The target was the bacterial Na+/H+ antiporter subunit E.

Target sequence: MSKLIANFLLAGAWAAAIQPFNAANLAVGFALGYIVLWVASPSDRESPYFKKVFKGIGFAFFTLKELVVANIKMAVWTVMPLKRLRPMILAVPIQEDLTDTEITILSSLITLTPGTLTMDVSENRRYLFIHFMHVDDPEEAKRDVAEGFQRRLLEVTR

Starting minibinder sequence: SEREEKRKKIEEKVAKVMKKVFLEAILAFLKDGNPFSFFFFFFQGNPEEVLPLAAEVDQDELEELAEQ

The predicted pose of the binder on its target:
């Protein structure tokens, strides 16, 4: 955790020095701090911090891409007549060993994504009950959740 | 069956509310034109109004889906 604190301090120092102090300059400062910590700590480069941050950034970009795609799809569905849409609630299988935190994050990301809403978790924790705005192929929709958010989330948390 | 018809009605009600709120967000963004409205349009999630509608499907009905 000390590396995370150091990285945030470097980000803050960068943002303050460059002005204005805003989110964009904090993001640049964090990225530069990551590089500085990597360079300044050659004996500690095997630390899991650097790998976890890299995977976390990758997950953030995947999530952003998914949100962009979902907004485009939702816009298309919004202009379609409701009778042409195929809204559906599906029981989407999830891995049995997901932690409560992982289930919460996965459910939140699905609900944040326009056109999908996590309604509940099954009692045995093997399924998420998800409302989809439009489903052409229920098995493909379930696979998209497993291959998309679930797989990518586990790459970060495991 | 009666359960399946109830569930299909709820599926359609949730979709209708999602469409309505998303369309209103698009129109507000286009009318207002400020960066804050653009940000909410781009990153908006599903409306909170759908949560009570989704809750009308009880857990037993959802668990039946899992057994299929």
């Amino acid at each position: 955790m000390s590396k995370l604190i150091a990285n945030f301090l470097l980000a803050g120092a960068w943002a303050a020095a460059i002005q204005p102090f805003n989110a964009a300059n904090l993001a640049v400062g964090f990225a530069l701090g990551y590089i500085v910590l990597w360079v300044a700590s050659p004996s500690d480069r095997e630390s899991p911090y650097f790998k976890k941050v890299f995977k976390g950034i990758g997950f953030a970009f995947f999530t952003l891409k998914e949100l962009v795609v979902a907004n485009i799809k939702m816009a298309v569905w919004t202009v379609m007549p409701l009778k042409r849409l195929r809204p559906m609630i599906l029981a989407v299988p999830i891995q049995e060993d997901l932690t409560d935190t992982e289930i919460t994050i996965l459910s939140s990301l699905i609900t944040l994504t326009p056109g999908t809403l996590t309604m509940d978790v099954s009692e045995n924790r093997r399924y998420l009950f998800i409302h989809f705005m439009h489903v052409d192929d229920p098995e493909e929709a379930k696979r998209d959740v497993a291959e998309g958010f679930q797989r990518r989330l586990l790459e970060v948390t495991r | 069956s009666e359960r399946e018809e109830k569930r299909k009605k709820i599926e359609e009600k949730v979709a209708k509310v999602m469409k309505k709120v998303f369309l209103e967000a698009i129109l507000a963004f286009l009318k207002d034109g400020n960066p804050f409205s653009f940000f909410f349009f781009f990153f908006q999630g599903n409306p909170e109004e759908v949560l009570p509608l989704a809750a009308e499907v009880d857990q037993d009905e959802l668990e039946e889906l899992a057994e299929q």

All structures and effects on binding described here were computed predictions, not measurements.

The first variant combined R7E and E12Q in binder helix 1 with N46H in helix 2, and predicted affinity decreased. Glu7 lost the arginine's faint contact with target Ile89, while Gln12 settled against target Pro87. His46 grazed target Thr111 but, unlike the asparagine, missed Leu117. These small shifts did not clearly explain the decrease, and the starting design remained the template.

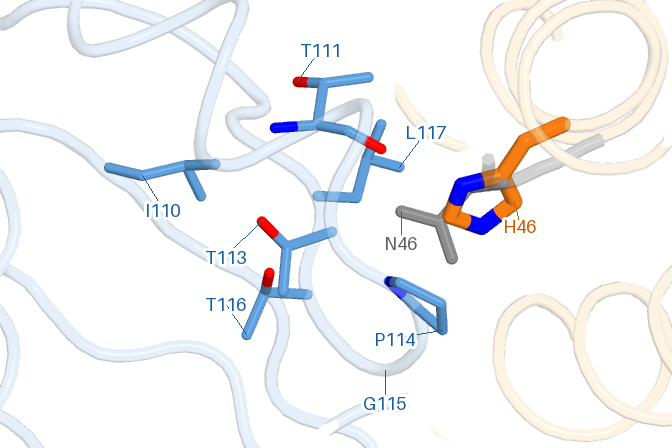
N46H is shown near target Thr111 and Leu117, with the old side chain gray, the new one orange and target residues blue. In every panel, a dashed line is a polar contact in that particular model; some don't hold up in repeat predictions, and the text doesn't count them.

E11L in helix 1, together with Q44T and V50I in helix 2, lowered predicted affinity. In the template, Glu11 lay against target Pro87, Met88, Ile89 and His131, and hydrogen-bonded to the Ile89 backbone. Gln44 skimmed target Asn71, and Val50 rested on Leu117. The variant could not be placed reliably, but leucine's inability to form a side-chain hydrogen bond offered one possible cause.

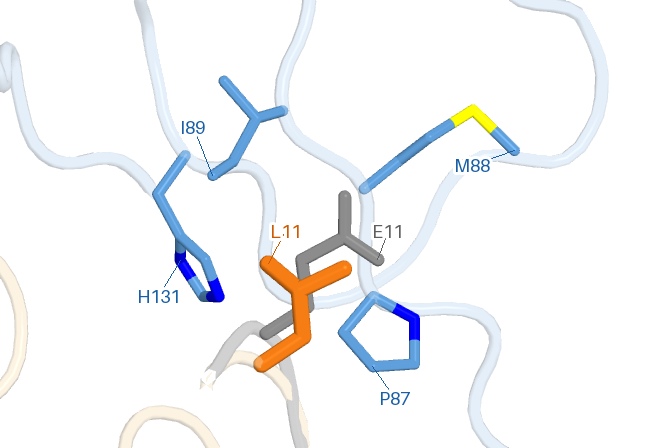
E11L is shown with target Pro87, Met88, Ile89 and His131.

With V14E in helix 1 and Q59N and E63Q in helix 3, predicted affinity fell sharply. Val14 had packed against target His131, and Gln59 had only brushed the target. Glu63 had contacted target Ser122, Glu123 and Phe129, hydrogen-bonding to the Glu123 backbone despite their like charges. No dependable binding mode emerged, leaving the cause unresolved.

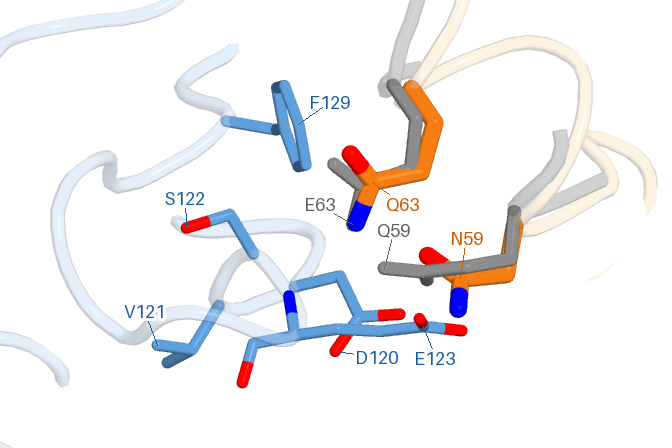
E63Q and Q59N are shown with target residues Asp120 to Glu123 and Phe129.

V14E was next paired with K16M in helix 1 and F43L in helix 2, and predicted affinity again declined. Glu14 added a hydrogen bond to target His131 and Met16 packed against Leu82, whereas Leu43 lost the phenylalanine's contact with target Leu67. Binder Lys19 also left target Met133. The lost packing, or the cost of partly burying a carboxylate, may have outweighed the gains.

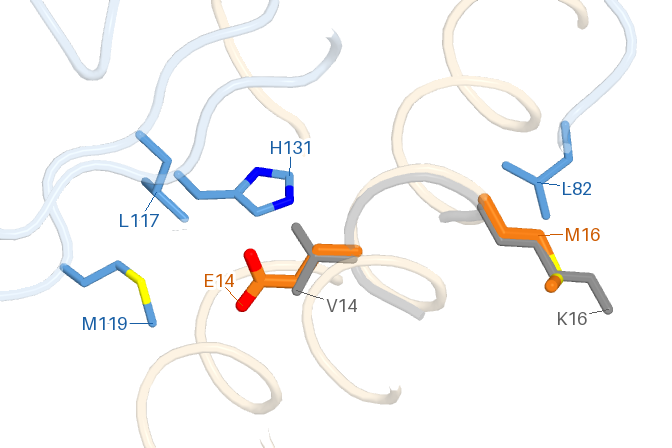
V14E and K16M are shown with target Leu82, Leu117, Met119 and His131.

A large decrease in predicted affinity followed E11Y, A15V and M18H, all in helix 1. In the template, Ala15 sat against target Pro87 and Met133, and Met18 also touched Met133. The variant's placement was uncertain. Bulkier side chains at 11 and 15, or a polar ring at 18, might have disturbed this largely nonpolar patch.

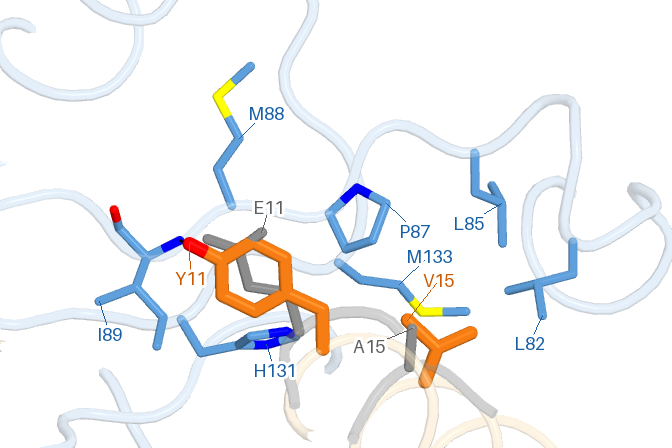
E11Y and A15V are shown with target residues including Pro87, Ile89, His131 and Met133.

V14L in helix 1, V57L in the loop before helix 3 and A66I in helix 3 increased predicted affinity. Leu14 reached target Met119 while keeping His131, and Ile66 placed a larger side chain against the same target rings, Tyr127 and Phe129, that alanine had touched. Leu57 held Met119 more loosely than valine had, and binder Leu65 gained Phe129. Fuller hydrophobic coverage of the target's strands probably helped. This variant became the template.

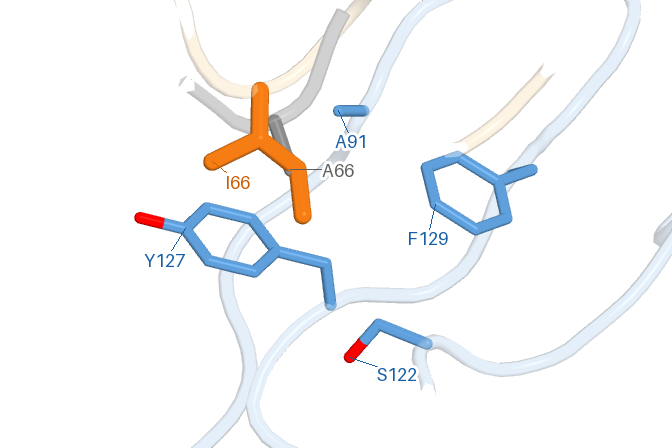
A66I is shown with target Ala91, Ser122, Tyr127 and Phe129.

Predicted affinity was essentially unchanged by N46I and L51F in helix 2 with D58S in the following loop. Ile46 packed against target Thr111 and Leu117, where asparagine had made no stable contact, while positions 51 and 58 stayed clear of the target. The added packing brought no net benefit, and the template was retained.

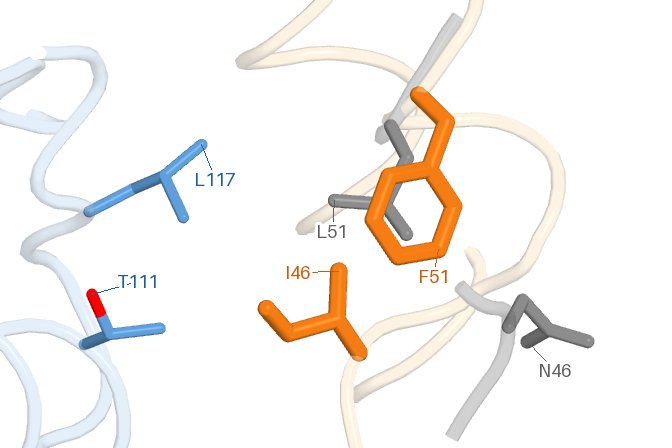
N46I and L51F are shown with target Thr111 and Leu117, with the old binder superimposed on the new pose.

When L51F was combined instead with V17A in helix 1 and F41H in helix 2, predicted affinity rose. This time Phe51 lay against target Thr111 and Leu117, which the leucine had not engaged. Positions 17 and 41 made no lasting contact before or after, but binder Met18 gained target Thr116 and binder Leu62 gained Met119. The ring's nonpolar surface plausibly contributed, although its placement appeared to depend on the accompanying changes. All three substitutions were carried forward.

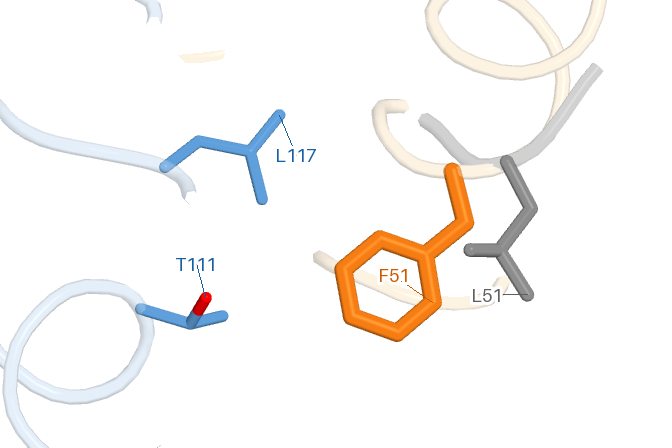
L51F is shown with target Thr111 and Leu117.

I10V in helix 1, with F43M and N46I in helix 2, also raised predicted affinity. Position 10 remained off the interface, and Met43 preserved the contact that Phe43 by then made with target Leu112. Ile46 only grazed target Thr111 and Leu117. Binder Phe38 gained target Asn71, while Met18 lost Gly115 and Thr116. The contacts gave no clear reason for the increase. The variant became the new template.

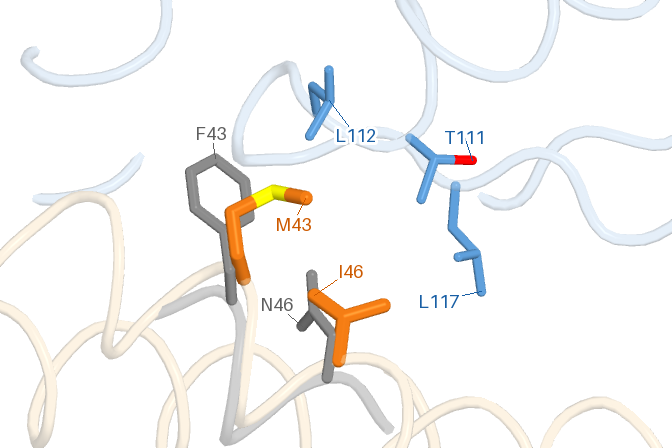
F43M and N46I are shown with target Thr111, Leu112 and Leu117.

The combination of V50L in helix 2, D58S in the loop and E67H in helix 3 increased predicted affinity. Leu50 retained valine's contact with target Leu117, and positions 58 and 67 still lacked stable contacts. Elsewhere, binder Met18 gained target Met74 and Gly115, and Ile46 closed onto Thr111. The longer leucine may have improved how the helices were seated, though its effect was not isolated. These substitutions entered the template.

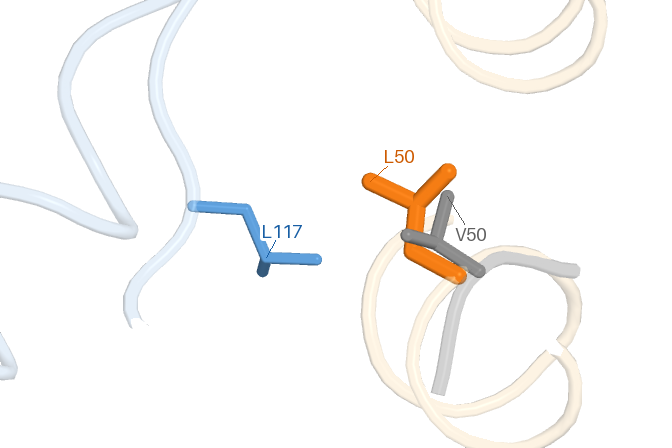
V50L is shown with target Leu117.

E2K and I26V in helix 1, with E64D in helix 3, left predicted affinity about the same. None of these positions engaged the target in either form, consistent with the neutral result, although binder Phe38 lost target Asn71. The substitutions were not kept.

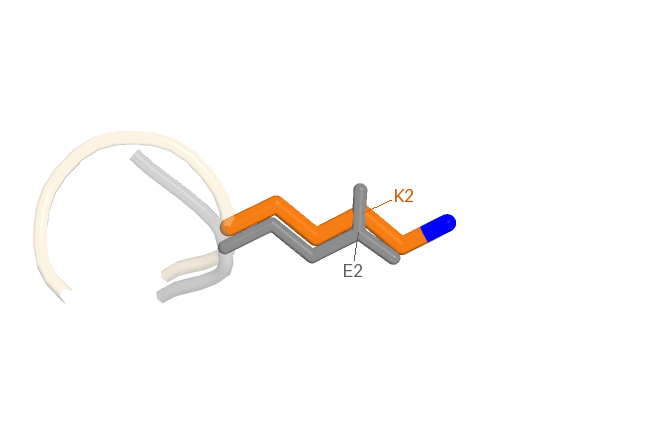
E2K is shown, with no target residue near enough to be drawn.

Predicted affinity dropped steeply with E11D and F22T in helix 1 and F38L in helix 2. Asp11, one methylene shorter than glutamate, lost the hydrogen bond to the target Ile89 backbone and the packing against Ile89 and His131, suggesting that charge alone was insufficient. Phe22 had spanned target Asn71, Met74, Ala75 and Pro114, whereas the small threonine touched only Met74 and Thr78. Leu38 no longer reached Asn71.

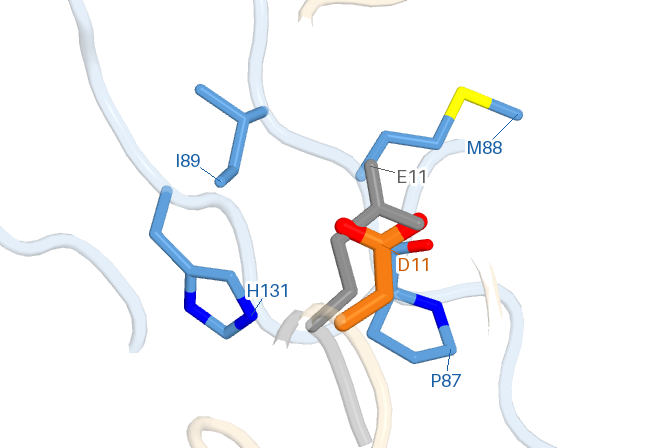
E11D is shown with target Pro87, Met88, Ile89 and His131.

E12F and M18N in helix 1, together with E63A in helix 3, greatly reduced predicted affinity. Glu12 had been peripheral, but Met18 had bridged target Met74, Gly115 and Met133, a surface probably ill suited to a short polar amide. Alanine could not supply a side-chain hydrogen bond to the target Glu123 backbone. These explanations remained tentative because the complex was not modelled with confidence.

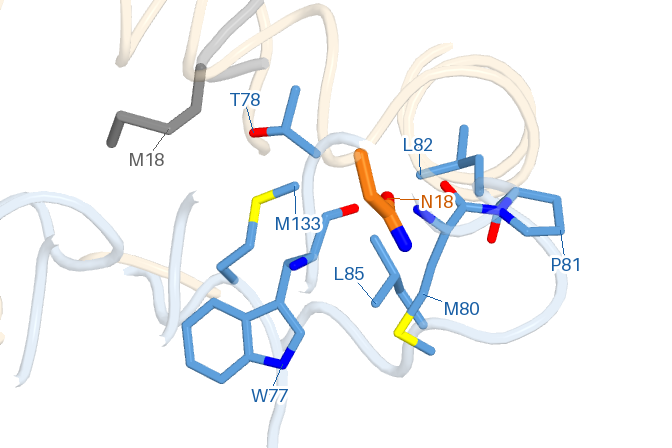
M18N is shown with target residues including Trp77, Thr78 and Met133, with the variant superimposed on the template's pose.

The variant carrying L14V and F22L in helix 1 and E63R in helix 3 showed a marked decrease in predicted affinity. Val14 gave up target Met119, and Leu22 kept Met74 and Pro114 but lost Asn71 and Ala75. Arg63 formed a salt bridge with target Glu123, yet lost the backbone hydrogen bond and the packing against Ser122 and Phex129. Binder Met18 also withdrew from target Met74 and Gly115. Charge complementarity apparently could not offset these losses.

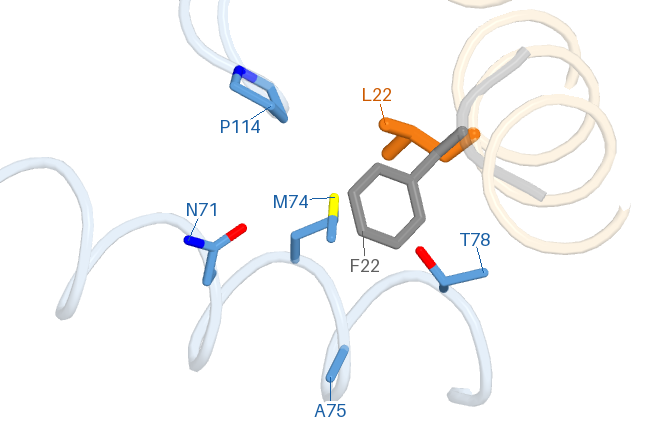
F22L is shown with target Asn71, Met74, Ala75, Thr78 and Pro114.

A15M in helix 1, F42W in helix 2 and D60Q in helix 3 caused a large fall in predicted affinity. Met15 added target Leu82 and Leu85 to alanine's contacts. Trp42 stayed on target Pro114 but exchanged packing on Leu112 for a hydrogen bond to its backbone, and Gln60 removed a like-charge pairing with target Glu123. However, the backbone of binder Glu11 lost its hydrogen bond to target His131, suggesting that added bulk had displaced helix 1.

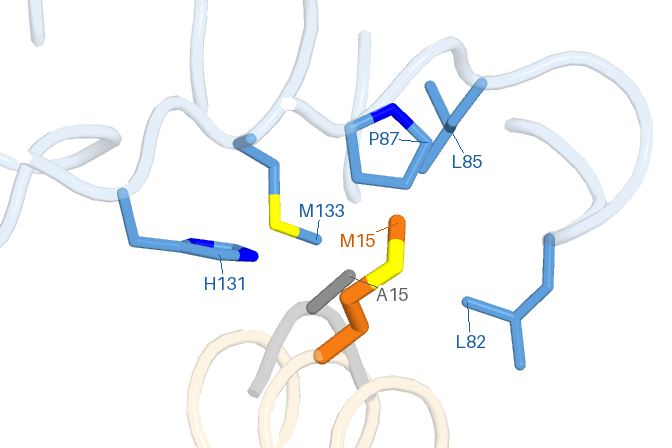
A15M is shown with target Leu82, Leu85, Pro87, His131 and Met133.

No appreciable change in predicted affinity accompanied K16I and K19R in helix 1 and Q44K in helix 2. Ile16 and Arg19 both reached target Leu82. Arg19 also kept lysine's contacts and added a hydrogen bond to the target Thr78 backbone, while position 44 remained unengaged. Extra contacts at this edge seemed to offer little, and the template stood.

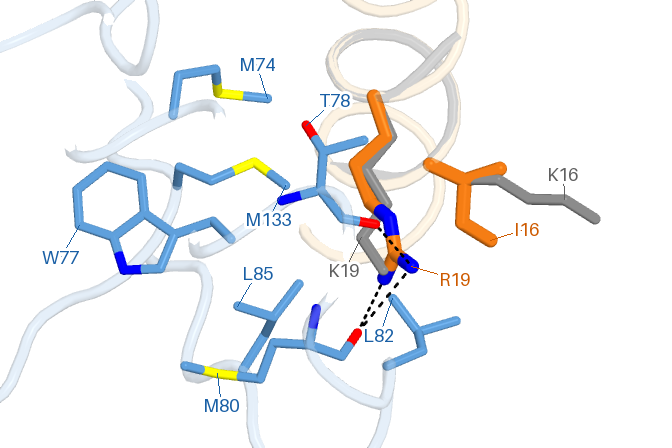
K19R and K16I are shown with target residues including Thr78, Met80, Leu82 and Met133.

E11K in helix 1, with L62M and E63K in helix 3, strongly decreased predicted affinity. Lys11 lost the hydrogen bond to the target Ile89 backbone, and Lys63 lost that to Glu123, touching only Phe129. Met62 added target Asp120, but binder Leu65 and Ile66 lost Phe129 and Tyr127, respectively. Unlike glutamate, lysine cannot accept a hydrogen bond from a backbone amide, which may explain the loosening at both sites.

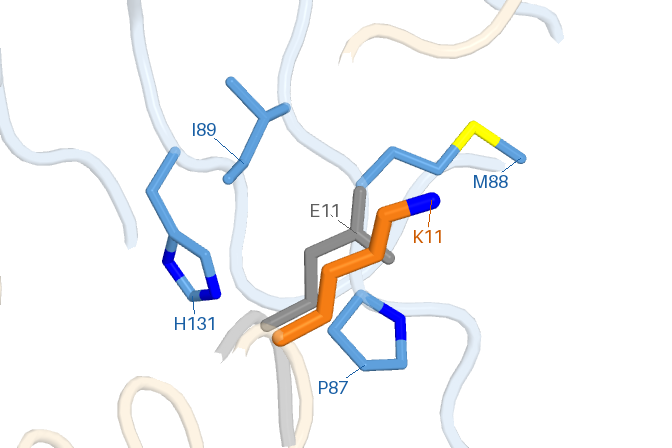
E11K is shown with target Pro87, Met88, Ile89 and His131.

The best design was the template established by V50L, D58S and E67H, which also carried I10V, V14L, V17A, F41H, F43M, N46I, L51F, V57L and A66I. Its interface was modelled confidently, and its predicted affinity was far above that of the starting design.

Final sequence: SEREEKRKKVEEKLAKAMKKVFLEAILAFLKDGNPFSFFFHFMQGIPEELFPLAAELSQDELEELIHQ

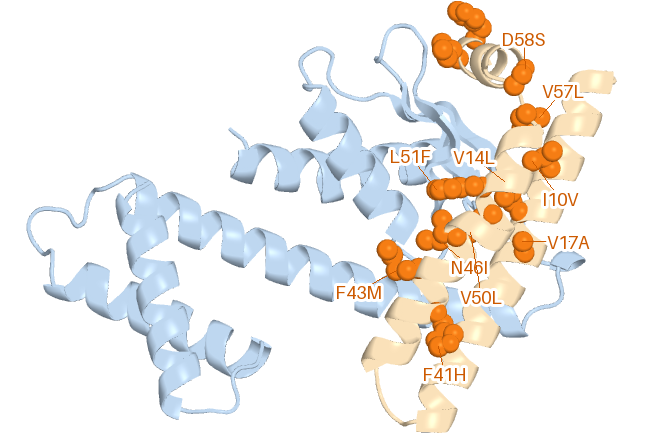
The final complex is shown with the target pale blue, the binder pale orange and substituted side chains as orange spheres.

Overall, the predictions favored broad hydrophobic packing anchored by two binder glutamates, Glu11 and Glu63, hydrogen-bonded to the target backbone at Ile89 and Glu123. In helix 1, they favored leucine at 14 against target Met119 and His131, a small alanine at 15 beside Pro87, methionine at 18 between Met74 and Met133, and phenylalanine at 22 across Ala75 and Pro114. Binder Phe42, Met43, Ile46, Leu50 and Phe51 supplied nonpolar cover for target Thr111, Leu112, Pro114 and Leu117, while binder Leu62, Leu65 and Ile66 surrounded target Phe129.

The predictions disfavored replacing either glutamate, even with a positive charge facing target Glu123. Variants with more bulk at 15, a polar residue at 14 or 18, or a smaller side chain at 22 also lost predicted affinity. Because substitutions were always made in groups, these preferences were inferences, best supported where they recurred, as at positions 11 and 63.